The target, a bacterial Ig-like domain-containing protein from Planctomycetota: MEFPNLLDPVDDLPPATVITHVQNLGEGKVLVRGSTCDGGTVRKVLVNGQQALALTDNFAQWQVTLTGVPTGTLKLTAHAEDAAGNVEKRPHTLTVPVRR

The starting design, a 94-residue minibinder: SDDRAKIFLQRNADDGRPRQRARDGVSFERIVKQASGLYEIVLTAPASRYDPSTLRVFHQGRPIPAWVLTADGKIRAYFRAPDLDAVIITLRRQ

Predicted structure:
Amino acid sequence: MEFPNLLDPVDDLPPATVITHVQNLGEGKVLVRGSTCDGGTVRKVLVNGQQALALTDNFAQWQVTLTGVPTGTLKLTAHAEDAAGNVEKRPHTLTVPVRR
Amino acid sequence: SDDRAKIFLQRNADDGRPRQRARDGVSFERIVKQASGLYEIVLTAPASRYDPSTLRVFHQGRPIPAWVLTADGKIRAYFRAPDLDAVIITLRRQ
């Protein structure tokens, strides 16, 4: 019988960010929520270049309302930076329809 | 590089069921909750495509101890958590 292996100590990797919820609020507004994880302190989370608001400590959960969003297809990209200067290089990307 | 697959789990505390899975690259095929708050998650990520030694587990944005086992070509992650609220699992491709 093999036992699970304990993983090595976490290196100082960039944060990892996921978009978890997208809601069309109407009037060109789209609410985006997500989660970020890091071994250290998260400095900011950006969605389409706009800074998100931390809902819980260290941006573990966050949200942002995008404005001026036209109807059609919206491409979302989300990434984070930590206080050590690590920048998440491969953002979480998804596309959503925005209807009237 | 920072080419990590990511999976996000969130469960409703009332019924313990996942409410939303967000992912980038991988997903899971099953989650088994055992006594003492131990979770086993079987990933759809085959060990031939993903490096199990790079697997990390985060609860509420913070790293937590994790164990990994490769069996039958599948990667199994183990961790203790009070719940599956805002759990992120990351791992890199081979």

The site included the target's N-terminal loop from E2 to P15, a strand surface bearing V18, T20, S35 and C37, and loops carrying the charged residues D38, D57, E88 and R90. All structures were predicted, and every change in binding was judged by a computational model rather than measured. Each mutant was made from, and compared with, the best design so far, called the template.

## Mutant 1: R4W

Binder loop residue R4 hydrogen-bonded to the backbone of target P14 and P15. With R4W, the model rated binding far less likely. Tryptophan lay against target L13 and P14 without those bonds, and binder D2 lost contact with P14. Nonpolar contact apparently could not replace arginine's bonds to backbone carbonyls.

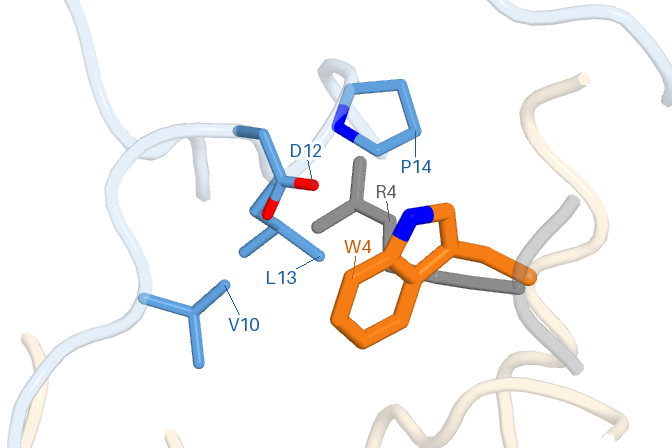
R4W by target V10, D12, L13 and P14, with the old binder overlaid on the new pose (old side chain gray, new orange, target blue). Here and below, any dashes link polar atoms that lie close in one sampled model; the discussion ignores those that don't recur across predictions.

## Mutant 2: L55P

L55P put proline in place of a binder loop leucine that rested on target L7. The predicted likelihood of binding hardly moved, and the template was kept. Proline still reached L7, which may explain the tolerance.

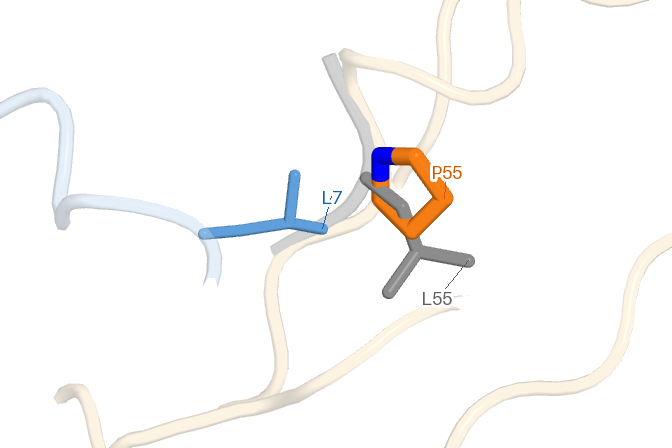
L55P beside target L7.

## Mutant 3: A66N

In a binder loop, A66 shared a backbone hydrogen bond with target L7. A66N was far less likely to bind, by the model. Asparagine touched L7, but the bond disappeared, as did binder L55's contact with L7. The larger side chain probably disturbed the close approach of the two backbones.

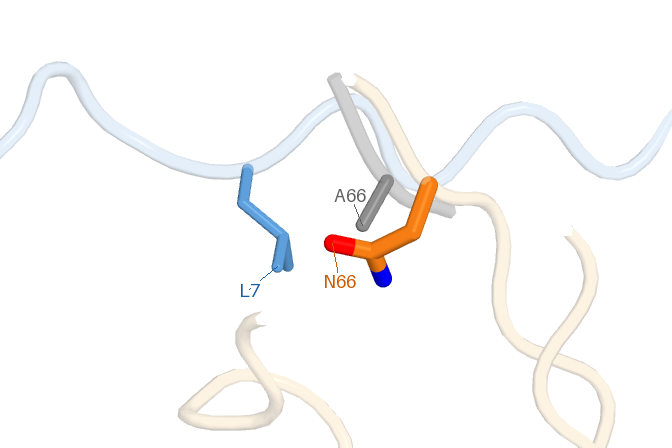
A66N next to target L7.

## Mutant 4: F8A

F8, on the binder's first strand, covered target V18, T20 and S35. Trimming it with F8A lowered the modelled chance of binding. Alanine reached only V18, and binder D3, R4 and K6 each lost a polar contact. The ring may have both filled this surface and steadied its neighbours.

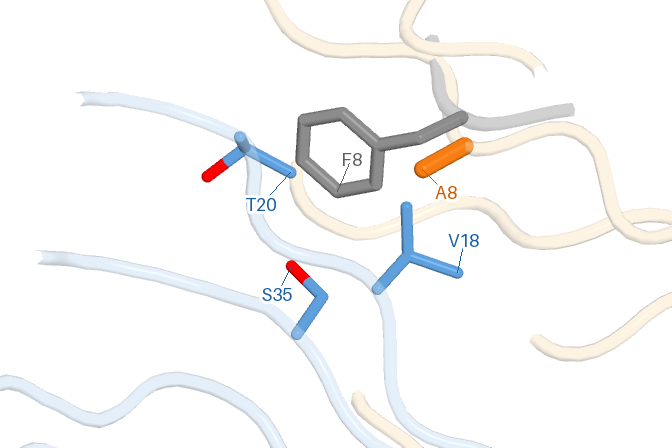
F8A facing target V18, T20 and S35.

## Mutant 5: F8S

F8S exchanged the same ring, over target V18, T20 and S35, for a small polar group. The model judged this mutant far less likely to bind. Serine also kept only V18, and its hydroxyl was presumably a poor partner for valine.

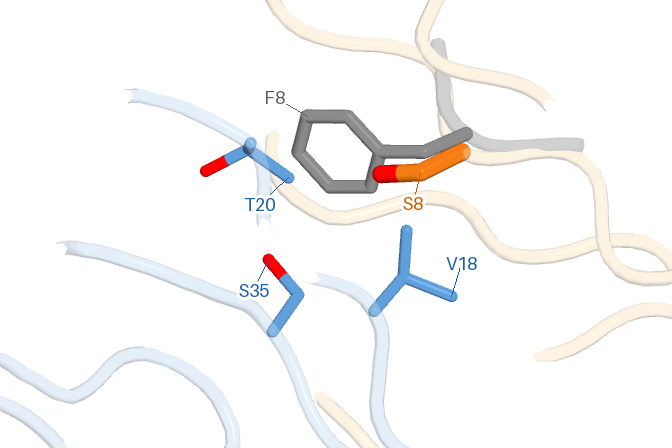
F8S with target V18, T20 and S35.

## Mutant 6: A86L

On binder strand 8, A86 only grazed target Q61. A86L was more likely to bind, by the model, and became the template. Leucine settled against Q61, while binder A22 gained contact with target V18. The longer side chain seemed to fill space that alanine had left open.

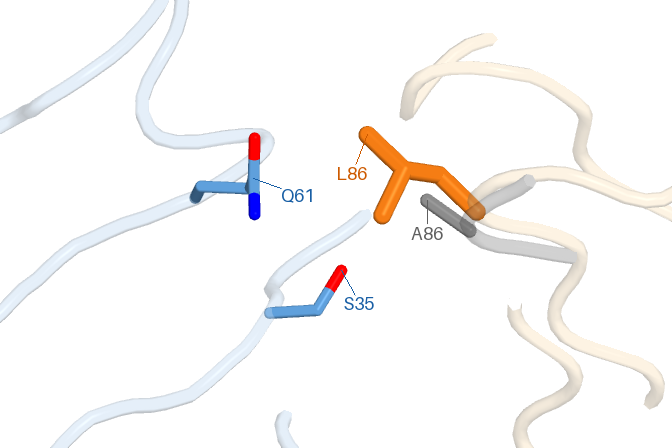
A86L near target S35 and Q61.

## Mutant 7: R62V

Binder loop residue R62 formed a salt bridge with target D57, hydrogen-bonded to the G40 backbone and leaned on N58. R62V made predicted binding much less likely. Valine held no lasting contact, probably because it lacked the reach, charge and hydrogen-bond donors that this polar patch called for.

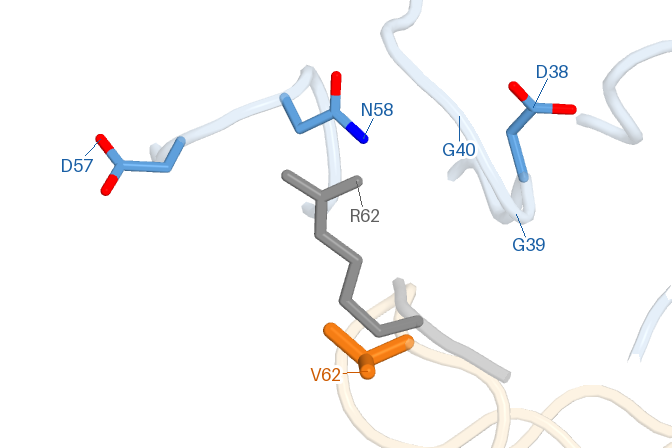
R62V among target D38, G39, G40, D57 and N58.

## Mutant 8: R4E

R4E reversed the charge of the binder arginine that bonded to the backbone of target P14 and P15. The computed likelihood of binding fell steeply. Glutamate merely brushed target R90. Its carboxylate cannot donate hydrogen bonds to carbonyls, so the lost bonds were a likely cause, as with tryptophan.

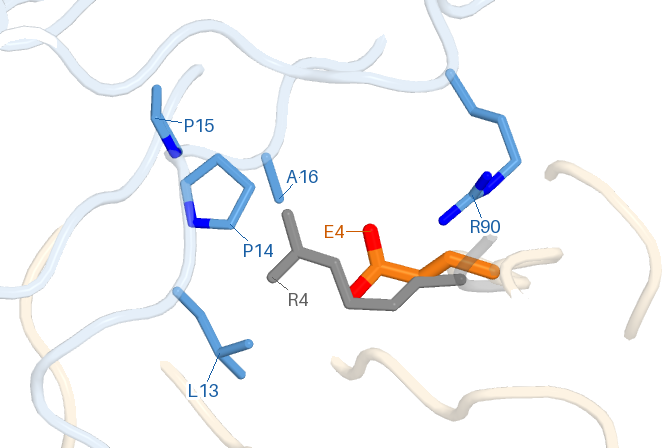
R4E with target L13, P14, P15, A16 and R90.

## Mutant 9: D24G

D24, on binder strand 2, lay against target H92. By the model, D24G left the design far less likely to bind. Glycine made no stable contact, and binder A22 and R23 lost their hold on target V18, T20 and H92. Its flexibility may have loosened this stretch of strand.

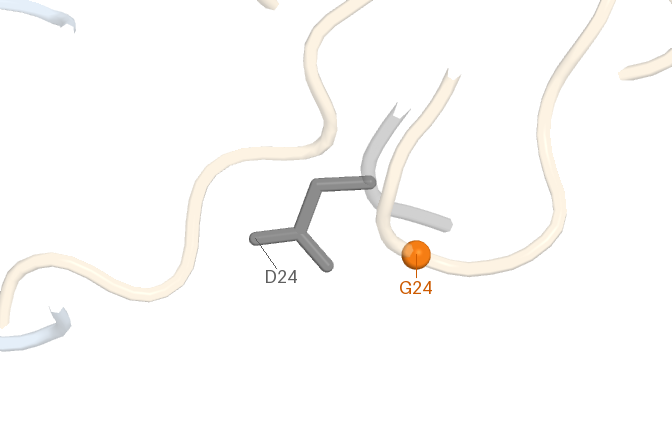
D24G, with the old binder overlaid on the new pose and no target residue near enough to draw.

## Mutant 10: D3S

D3S removed a charge from a binder loop, where D3 formed a salt bridge with target R90. Binding was about as likely as before in the model, so the template stayed. Serine only skimmed R90, suggesting that the bridge added little, as is common when water competes for the charges.

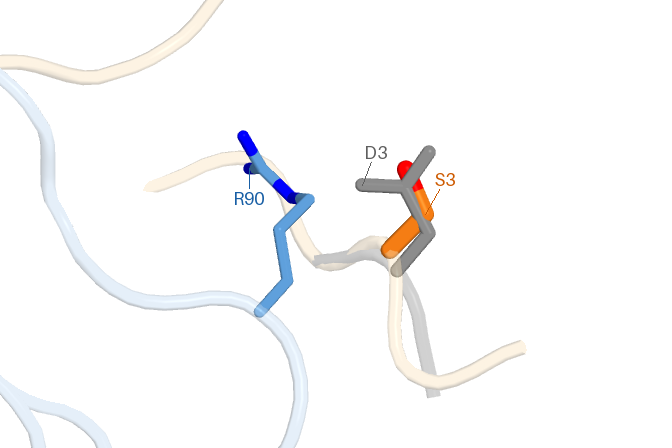
D3S beside target R90.

## Mutant 11: I88M

I88, on binder strand 8, touched target S35 and C37. I88M raised the predicted likelihood of binding and joined A86L in the template. Methionine kept C37 and traded S35 for A16 and V18, although binder K6 lost contact with A16, and A22 with target T20. An unbranched, flexible chain probably reached this nonpolar patch more easily.

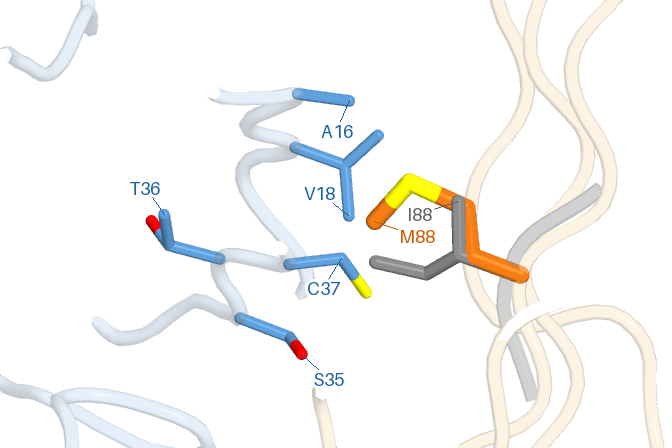
I88M against target A16, V18, S35, T36 and C37.

## Mutant 12: V68A

On binder strand 6, V68 paired its backbone with target N5 and touched L7. The model found V68A about equally likely to bind, and it was not adopted. Alanine kept neither contact, and binder W67 and L69 lost contacts with target N5, E2 and P4. Binder R21 and A22 gained contact with target T20, but whether that compensated was unclear.

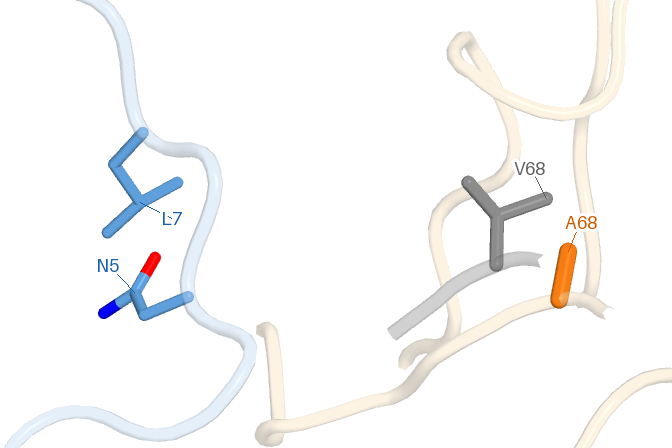
V68A near target N5 and L7.

## Mutant 13: L9I

L9I altered a residue on binder strand 1 that had no persistent target contact. The modelled chance of binding stayed level, and the template was retained. Isoleucine made no such contact either, consistent with a conservative change outside the interface.

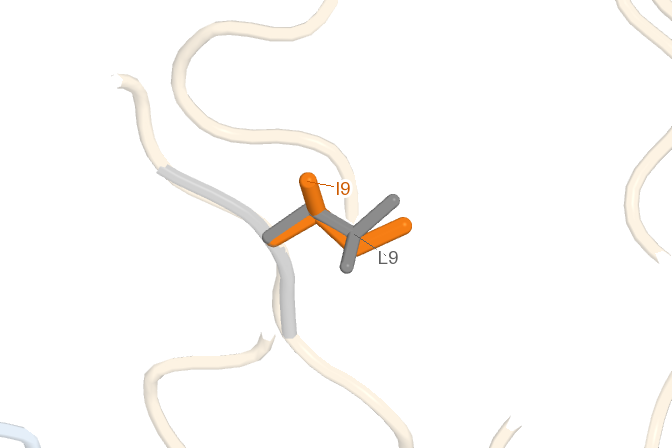
L9I, with no target residue close enough to show.

## Mutant 14: R4E

R4E was made again on the A86L+I88M template, where binder R4 bonded to the backbone of target P14 and P15 and, through its own backbone, to R90. This mutant was less likely to bind, by the model. Glutamate scarcely reached R90, and binder D2 lost target P14. The penalty was milder than before, but again pointed to arginine's hydrogen bonds.

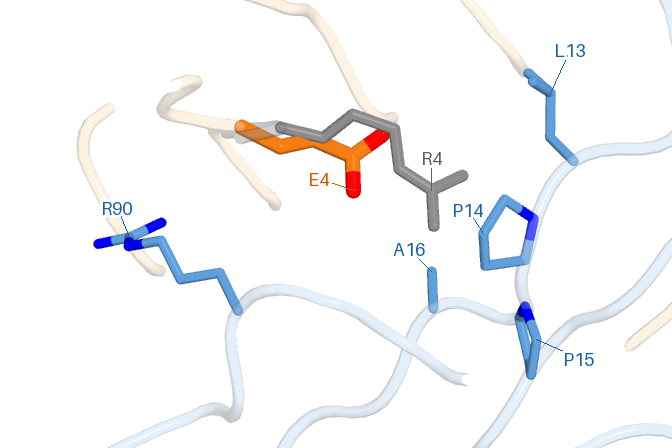
R4E alongside target L13, P14, P15, A16 and R90.

## Mutant 15: Y78A

Y78, on binder strand 7, rested on target P4. Y78A made little difference to the predicted likelihood of binding and was set aside. Alanine lost P4, binder L69 left target E2 and P4, and binder R56 lost its bond to the target D8 backbone. Together with V68A, this suggested that the target's N-terminal tip contributed little.

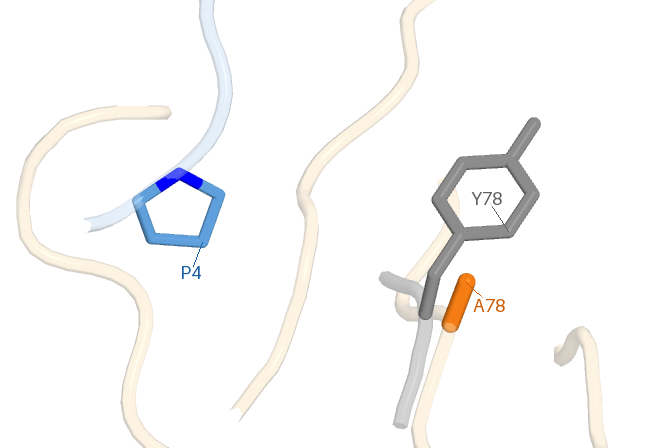
Y78A beside target P4.

## Mutant 16: R17K

R17K shortened a basic side chain on binder strand 2 that had no regular partner on the target. The model saw binding as about equally likely, leaving the template in place. Lysine likewise found no partner, and it preserved the charge, which probably explained the tolerance.

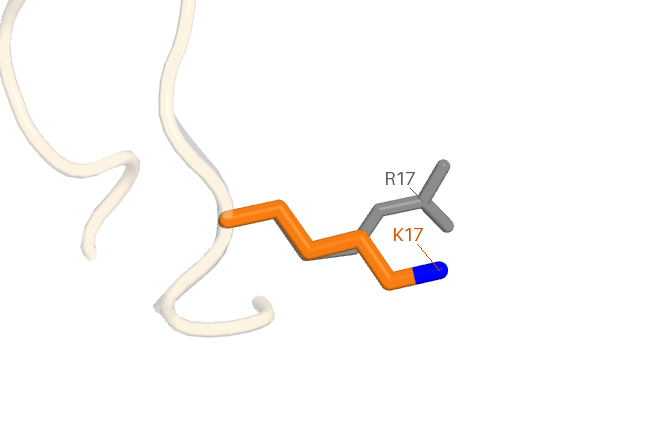
R17K, with no target residue within drawing range.

## Mutant 17: L55M

L55M placed methionine at the binder loop position where leucine met target L7. The computed chance of binding was essentially unchanged, and leucine was kept. Methionine touched L7 as proline had, so this contact seemed to accept several nonpolar shapes.

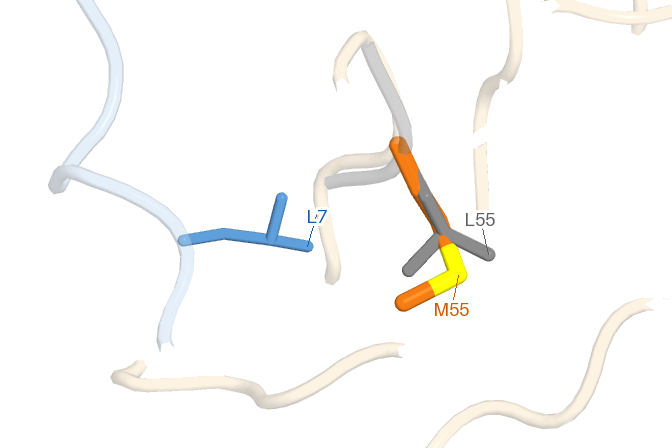
L55M next to target L7.

## What the target wants

The best design was A86L+I88M, which had a confidently predicted interface and was far more likely to bind than the starting design, by the model: SDDRAKIFLQRNADDGRPRQRARDGVSFERIVKQASGLYEIVLTAPASRYDPSTLRVFHQGRPIPAWVLTADGKIRAYFRAPDLDLVMITLRRQ

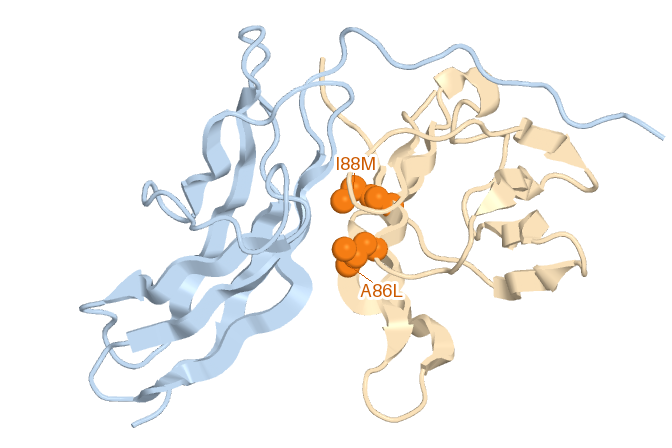
The final complex, with the target pale blue, the binder pale orange, and the A86L and I88M side chains as orange spheres.

The predictions favored large nonpolar side chains over the target's strands: binder F8 on V18, T20 and S35, L86 on Q61, and M88 on A16, V18 and C37. At the target's loops they favored arginine, with binder R4 bonding to the backbone of P14 and P15, and R62 engaging G40 and D57. They also favored keeping binder A66, whose backbone paired with target L7, and D24, beside target H92.

The changes to avoid, by the model, were shrinking binder F8, replacing either arginine with a side chain unable to keep its bonds, and introducing asparagine at 66 or glycine at 24. Binder positions 3, 9, 17, 55, 68 and 78 each tolerated the mutations tried, even where contacts vanished, so a contact in a predicted structure did not by itself show that a residue was needed.